# Engineering a nanobody against a nuclear transport factor 2 family protein

The target was a bacterial nuclear transport factor 2 family protein.

Target sequence: MASAVDLWHQCVENASLNPEMMTEDVVFHSPYVYTPIKGKINVSRYLEAAGMVFLNSNFRYIEEIIGDKQACLVFEVTINDLYVNGVDYLIWNDQQKLTEIRVFIRPFEALNEIKKFMVKYL

Starting nanobody, numbered sequentially rather than by an antibody scheme: AVQLQASGGGFVQPGGSLRLSCAASGFTFSTYGMGWFRQAPGKEREFVSYILPGFGWTYYEDSVKGRFTISRDNSKNTVYLQMNSLRAEDTATYYCAAERYTLDMSTKEEYWGQGTQVTVSS

Predicted starting complex, target first:
């Protein structure tokens, strides 16, 4: 059984999500809005939009802290000359399916601008 | 004005194949998710398949998995549904729809086509 972190890295590398890597009731906490995004289909849509914005030739994970059922994956990317530094916080169950995803982003200037790109793909 | 023109329906024997097309105009096709829904007489409209606007991640209702394939061609503003191994229970009017959500996914823009009839009978 592939680990949730391995499947996540495959998704990022290939820009391709297998929806079965998430539970039906998965929750995503966006860095842009207060209200959590709920459900496999809605979260998948949000993740595709994020991929369109973030996944380019200079996206990289620079540090990873992996626990038993959670991980923090620290990333950097430059988007339209804006430096972005963030954390993908992943939580999974005993079947290695993601149950919760939370994203944190700095600095504020980058966060404020890149949210405008997100709506293009939602 | 927004238009979604579904075509390709018809009469087919069980086990046969059909390919539906939905040509779109009046909006920026590449930023909308596209889906197929169906409604048999006396039944509620039900989800069939969906394809996202970015990388084109796809979703299928369980009863059509492995038999139906959704695809899109952004250069032609067209979404397709390839339907193989058709069954009598697939008989319905098939509708295409376009959807785009707000950043918090609380509301969406949606447009519907008038549909195309698929009849599977021996």
């Amino acid at each position: 059984m592939a680990s949730a972190v391995d499947l996540w890295h495959q998704c990022v590398e290939n820009a391709s999500l297998n929806p079965e890597m998430m539970t039906e009731d998965v929750v995503f906490h966006s860095p842009y809005v207060y209200t959590p995004i709920k459900g496999k289909i809605n979260v998948s849509r949000y993740l595709e939009a994020a991929g369109m914005v973030f996944l380019n030739s200079n996206f990289r994970y620079i540090e990873e802290i992996i626990g038993d059922k959670q991980a923090c994956l620290v990333f950097e990317v430059t988007i339209n000359d804006l430096y972005v530094n963030g954390v993908d916080y992943l939580i999974w169950n005993d079947q290695q399916k993601l149950t919760e995803i939370r994203v944190f982003i700095r600095p504020f200037e980058a966060l404020n601008e890149i949210k405008k790109f997100m709506v293009k793909y939602l | 004005a927004v238009q979604l023109q579904a075509s390709g329906g018809g009469f087919v024997q069980p086990g046969g194949s059909l390919r539906l097309s939905c040509a779109a105009s009046g909006f920026t096709f590449s930023t909308y998710g596209m889906g197929w829904f169906r409604q048999a007489p006396g039944k509620e409209r039900e989800f069939v398949s969906y394809i996202l606007p970015g990388f084109g991640w796809t979703y299928y209702e369980d009863s059509v998995k492995g038999r139906f394939t959704i695809s899109r061609d952004n250069s032609k503003n067209t979404v397709y549904l390839q339907m193989n191994s058709l069954r009598a229970e697939d008989t319905a009017t098939y509708y295409c729809a376009a959807e785009r959500y707000t950043l918090d996914m609380s509301t969406k823009e949606e447009y519907w086509g008038q549909g195309t009839q698929v009849t599977v009978s021996s």

Every structure and binding outcome described here came from computation rather than experiment.

## 1. Glycine 56 to leucine

Relative to the starting nanobody, the initial template, changing glycine 56 to leucine made the predicted interaction far weaker. Gly56, in CDR2, had hydrogen-bonded through its backbone to target Glu48, whereas the variant could not be placed reliably on the target. The loop may have needed glycine's small size or backbone freedom.

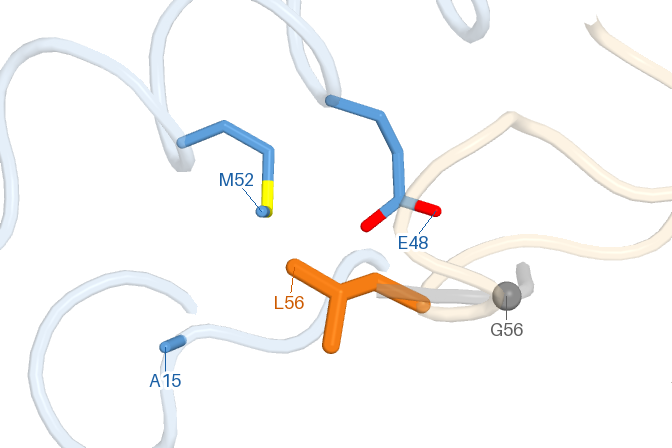
Glycine 56 (gray) to leucine (orange), with target Ala15, Glu48 and Met52 in blue. Dashes in these pictures mark polar contacts in a single prediction; the text follows the consensus of the predictions, so the two can differ.

## 2. Tyrosine 101 to leucine

After the substitution of tyrosine 101 to leucine, the binder was predicted to bind much more loosely. Tyr101, in CDR3, had rested against target Arg45 and Leu122 and shared a backbone hydrogen bond with the latter. No dependable complex emerged with leucine, suggesting that a branched side chain could not replace the flat ring.

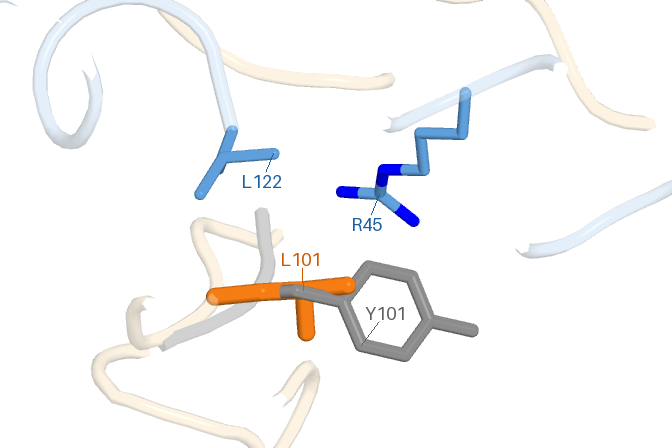
Tyrosine 101 to leucine, with target Arg45 and Leu122.

## 3. Glycine 33 to glutamate

When it came to glycine 33 to glutamate, modelled binding got far better. This CDR1 glycine had only grazed target Arg45, but glutamate lay against it and formed a salt bridge, the likely source of the gain. Binder Tyr101 also gained a hydrogen bond to that arginine, while binder Tyr50 lost its own and picked up contact with target Ile41. The variant became the template.

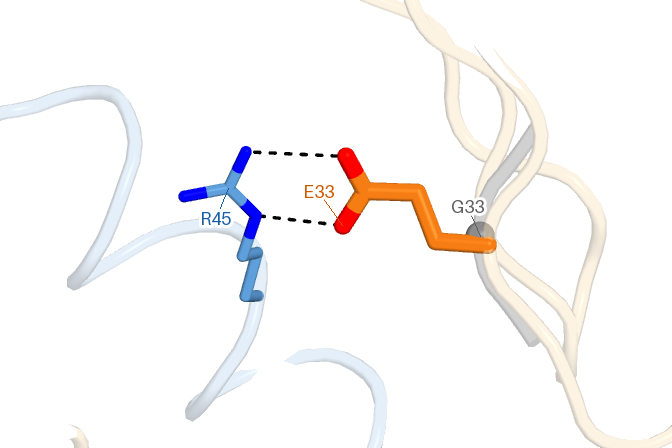
Glycine 33 to glutamate, with target Arg45.

## 4. Tryptophan 57 to tyrosine

The binder with tryptophan 57 changed to tyrosine was predicted to underperform the template. In CDR2, Trp57 had spread across target Cys11, Ala15, Ser16, Leu17, Leu47 and Glu48 and hydrogen-bonded to the Ala15 backbone. Tyrosine kept a backbone bond to target Glu48 but packed only against Leu17 and Pro19. Its smaller ring probably covered too little of this patch.

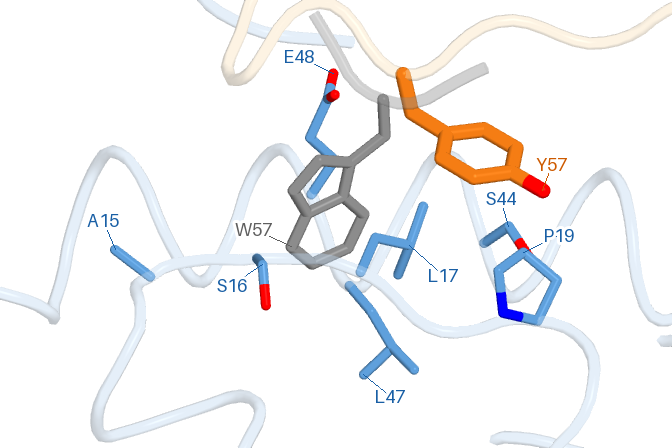
Tryptophan 57 to tyrosine, with target residues including Ala15, Leu17, Pro19 and Glu48.

## 5. Methionine 105 to serine

Compared with the template, methionine 105 to serine made the computed interaction much weaker. Met105, in CDR3, had nestled among target Ile37, Asn42, Arg45 and Tyr46, and the variant found no convincing bound position. Serine was presumably too short and polar to fill that space.

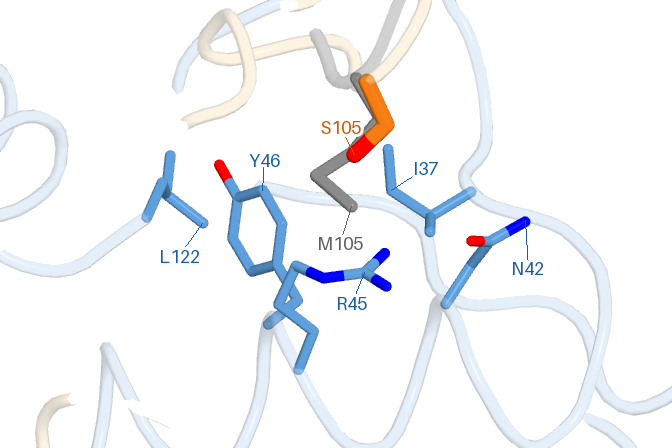
Methionine 105 to serine, with target Ile37, Asn42, Arg45, Tyr46 and Leu122.

## 6. Glycine 54 to phenylalanine

After glycine 54 was changed to phenylalanine, the binder was expected to bind more loosely. This CDR2 position kept its backbone hydrogen bond to target Glu48 and gained packing against Glu48, Met52 and Tyr121. However, binder Trp57 lost its hold on target Ala15 and its backbone bond to Glu48, which may have outweighed the gain.

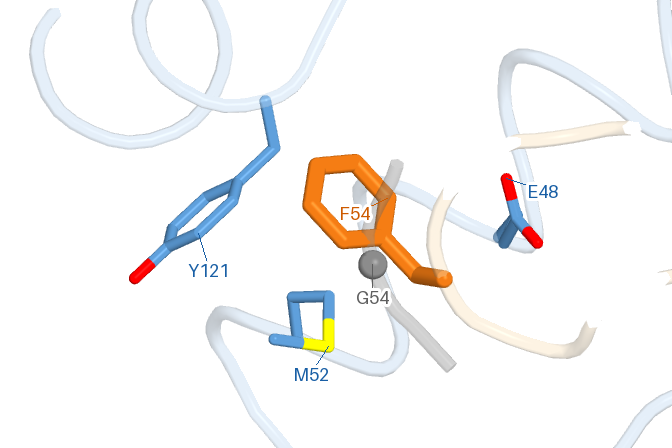
Glycine 54 to phenylalanine, with target Glu48, Met52 and Tyr121.

## 7. Threonine 31 to serine

With threonine 31 to serine, predicted binding stayed about where it was. Either residue at this CDR1 position merely brushed target Lys120, so threonine's methyl group apparently mattered little. Binder Arg100 lost contact with target Leu122 at no evident cost. The template kept threonine.

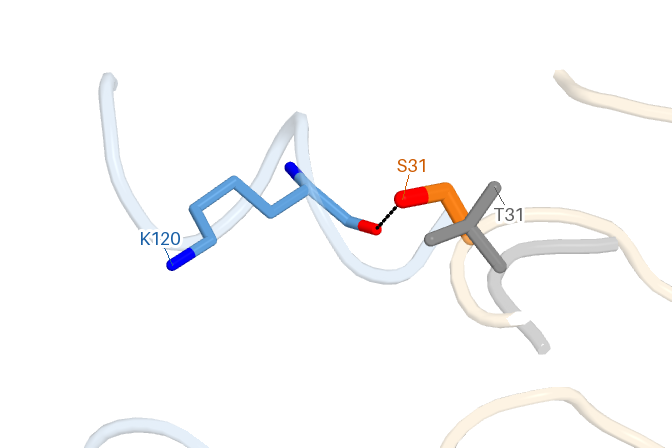
Threonine 31 to serine, with target Lys120.

## 8. Threonine 31 to arginine

The binder with threonine 31 changed to arginine was predicted to outbind the template, and replaced it. Threonine had skimmed target Lys120, and arginine made no lasting contact with the target, so the contacts did not explain the improvement.

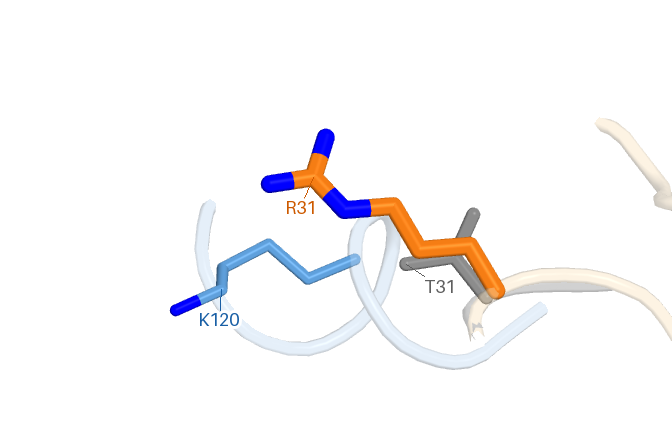
Threonine 31 to arginine, with target Lys120.

## 9. Glycine 54 to tyrosine

Relative to the new template, glycine 54 to tyrosine made the modelled interaction weaker. Like phenylalanine, tyrosine leaned on target Glu48, Met52 and Tyr121, and it added a hydrogen bond to the Tyr121 backbone. Although other contacts also formed, binder Gly56 lost its bond to target Glu48, and binder Tyr50 lost its bond to target Ile41 and its packing against Arg45. Both rings tried here seemed to gain contacts at other residues' expense.

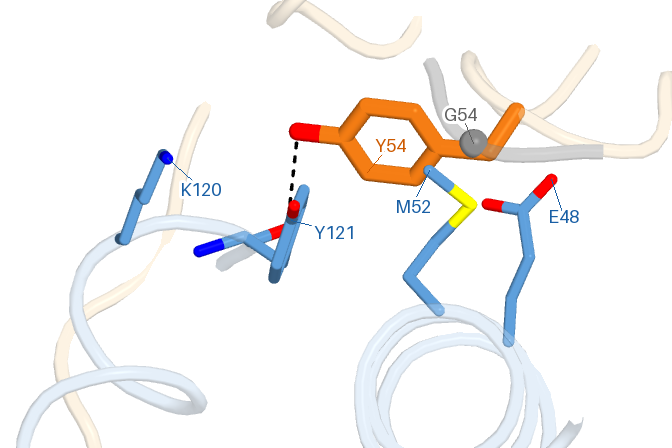
Glycine 54 to tyrosine, with target Glu48, Met52, Lys120 and Tyr121.

## 10. Glutamate 33 to glycine

After glutamate 33 was returned to glycine, the binder was predicted to hold the target more loosely. The salt bridge to target Arg45 disappeared, and binder Tyr50 let go of target Ile41. This reversal supported the interpretation of round 3.

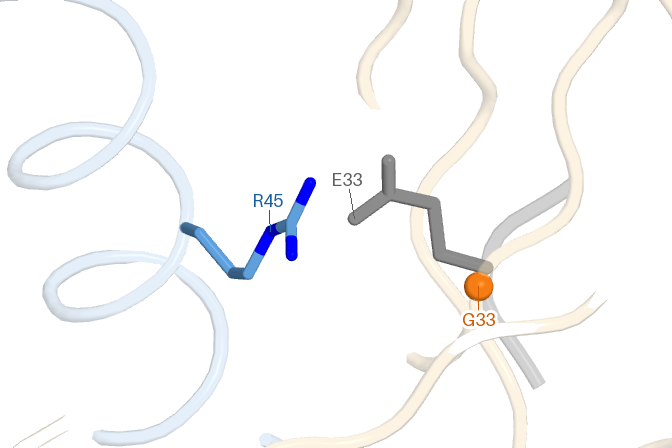
Glutamate 33 to glycine, with target Arg45.

## 11. Proline 53 to leucine

In the case of proline 53 to leucine, computed binding got far worse. Pro53, in CDR2, had made only glancing contact with target Glu48 and Tyr121. Leucine settled against Tyr121, but binder Trp57 lost packing against target Cys11 and Ala15, and binder Tyr50 lost its bond to target Ile41. Proline's rigid ring probably served to shape the loop.

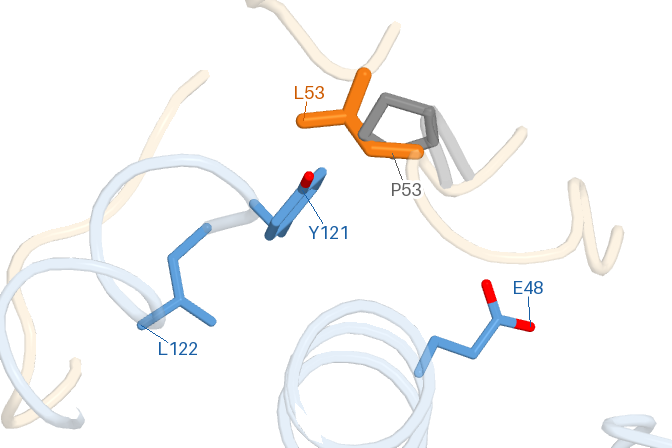
Proline 53 to leucine, with target Glu48, Tyr121 and Leu122.

## 12. Phenylalanine 55 to isoleucine

The binder with phenylalanine 55 changed to isoleucine fell far short of the template in predicted binding. Phe55, in CDR2, had covered target Ala15, Glu48, Gly51 and Met52, while the variant's placement was uncertain. A flat ring plausibly suited the shallow helix surface at target Gly51 better than a β-branched side chain did.

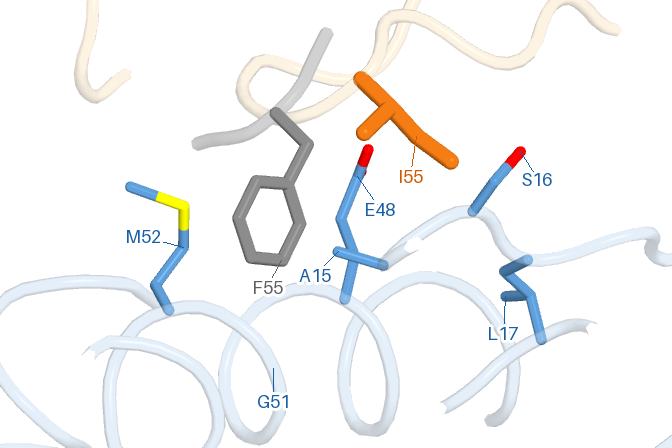
Phenylalanine 55 to isoleucine, with target residues including Ala15, Glu48, Gly51 and Met52.

## 13. Aspartate 104 to arginine

Against the template, aspartate 104 to arginine made the predicted interaction far weaker. Both residues at this CDR3 position touched target Val33, so direct contact offered no explanation. Among shifts elsewhere, binder Tyr50 lost its bond to target Ile41 and its packing against Arg45. The added length or reversed charge may have unsettled the interface.

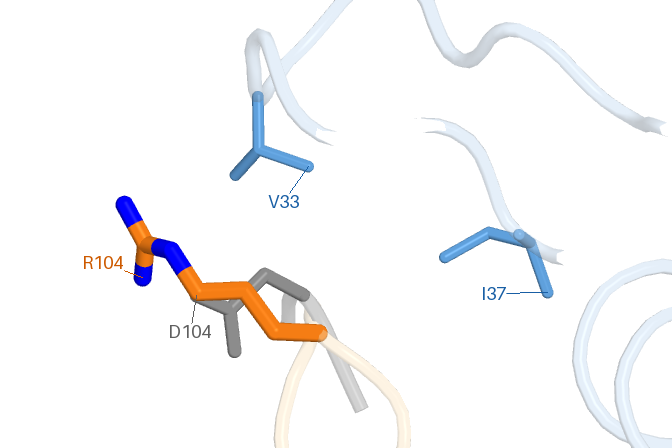
Aspartate 104 to arginine, with target Val33 and Ile37.

## 14. Aspartate 104 to isoleucine

After the substitution of aspartate 104 to isoleucine, the binder was expected to bind far more loosely. A hydrophobic residue might have seemed a natural partner for target Val33, yet no reliable complex resulted. Together with round 13, this suggested that aspartate's short, acidic side chain helped maintain the conformation of CDR3.

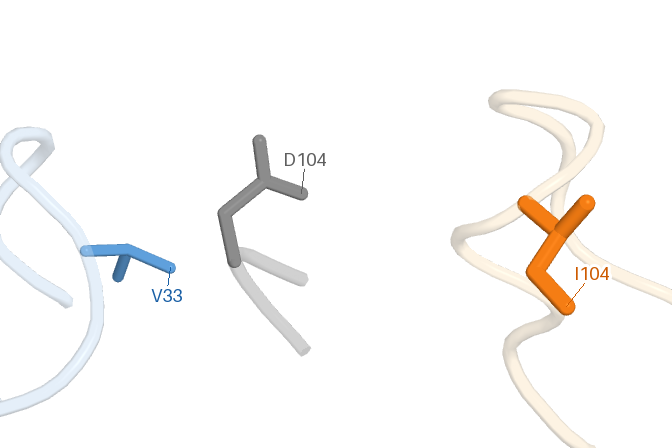
Aspartate 104 to isoleucine beside target Val33, with the variant laid onto the template's pose.

## 15. Glutamate 99 to methionine

When it came to glutamate 99 to methionine, predicted binding got better, and the variant became the template. Glu99, in CDR3, had formed a salt bridge with target Arg45, whereas methionine had no persistent target contact. The contacts alone did not account for the gain. With binder Glu33 already paired to that arginine, another acid nearby may have cost more in repulsion or desolvation than it returned.

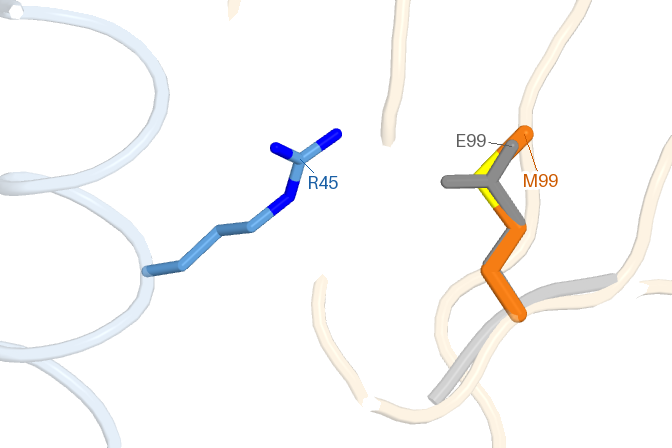
Glutamate 99 to methionine, with target Arg45.

## 16. Leucine 52 to asparagine

The binder with leucine 52 changed to asparagine was predicted to underperform the template by a wide margin. Leu52, in CDR2, had lain against target Arg45 and Glu48. Asparagine still touched Glu48 and hydrogen-bonded to it, but no longer packed against Arg45. The new bond apparently could not make up for leucine's nonpolar surface.

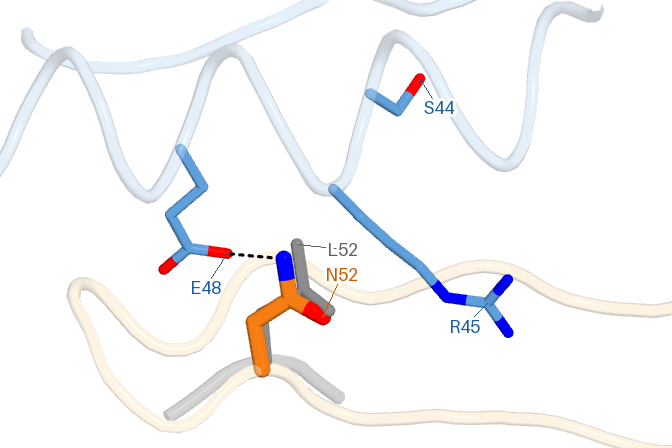
Leucine 52 to asparagine, with target Ser44, Arg45 and Glu48.

## 17. Serine 106 to arginine

Relative to the template, serine 106 to arginine made the computed interaction neither clearly stronger nor weaker. Ser106, in CDR3, had no consistent target contact, while arginine reached target Thr35. That contact seemed to add little, and serine was retained.

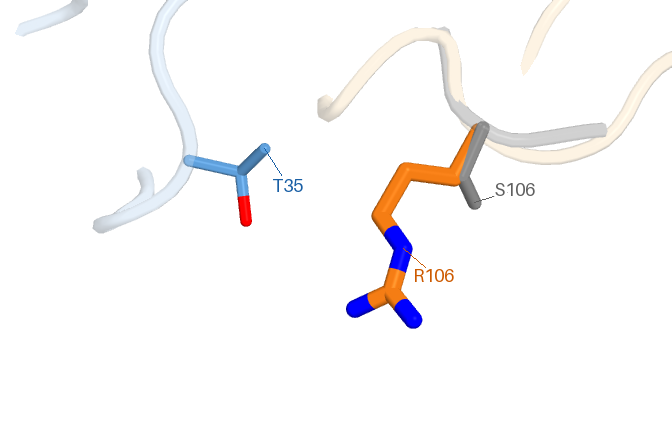
Serine 106 to arginine, with target Thr35.

## 18. Glutamate 33 to glycine

After glutamate 33 to glycine was repeated on the template carrying Met99, the binder was predicted to bind far more loosely. The salt bridge to target Arg45 vanished again, along with the bond from binder Tyr50 to target Ile41. The penalty was greater than in round 10, perhaps because binder Glu99 was no longer there to partner the arginine.

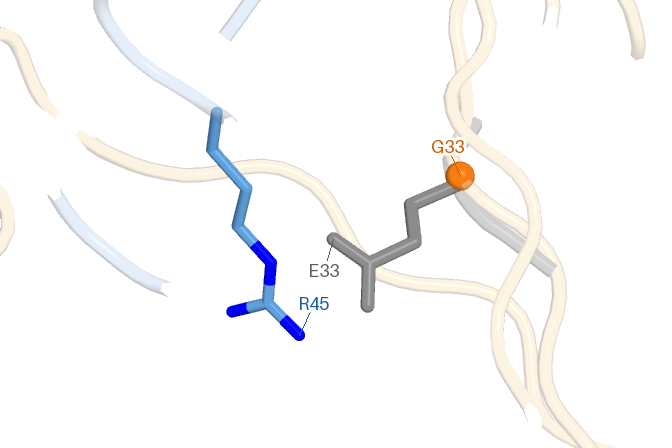
Glutamate 33 to glycine, with target Arg45.

## The final design

The best design was the template from round 15, which combined glycine 33 to glutamate, threonine 31 to arginine and glutamate 99 to methionine. Its predicted binding was far better than the starting nanobody's, and its interface was modelled with confidence.

Final sequence: AVQLQASGGGFVQPGGSLRLSCAASGFTFSRYEMGWFRQAPGKEREFVSYILPGFGWTYYEDSVKGRFTISRDNSKNTVYLQMNSLRAEDTATYYCAAMRYTLDMSTKEEYWGQGTQVTVSS

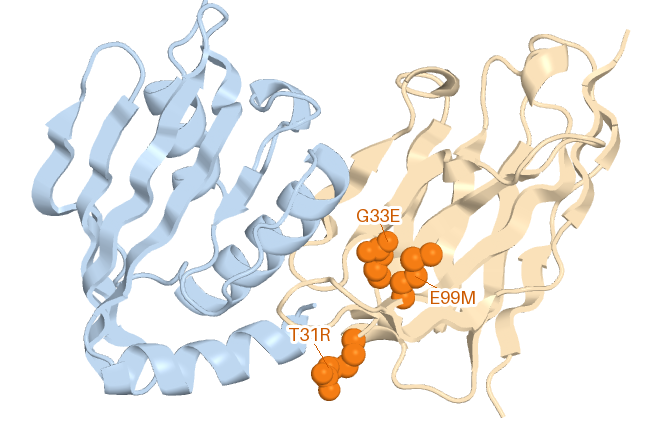
The final complex, with the target in pale blue, the binder in pale orange and the substituted side chains as orange spheres.

## What the target wanted from a binder

The predictions favored an interface built around target Arg45 and Glu48. The arginine was best served by an acid at binder position 33, with aromatic Tyr50 and Tyr101 and nonpolar Leu52 and Met105 around it. Given that acid, methionine was preferred to glutamate at binder position 99. Arginine helped at position 31, for reasons that remained unclear.

Target Glu48 was held by the backbone of binder residues 54 to 57. Here the models favored Pro53, Gly54 and Gly56, probably for loop shape, and the broad rings of Phe55 and Trp57 for packing. In CDR3 they preferred aspartate at 104, next to Leu103, which lay on a largely hydrophobic target patch but was never varied.

The predictions argued against adding bulk at binder glycines 54 and 56, replacing Pro53 or Asp104, shrinking the aromatic anchors, or making positions 52 and 105 polar. An added contact was no guarantee of better predicted binding, especially when established contacts were lost along the way.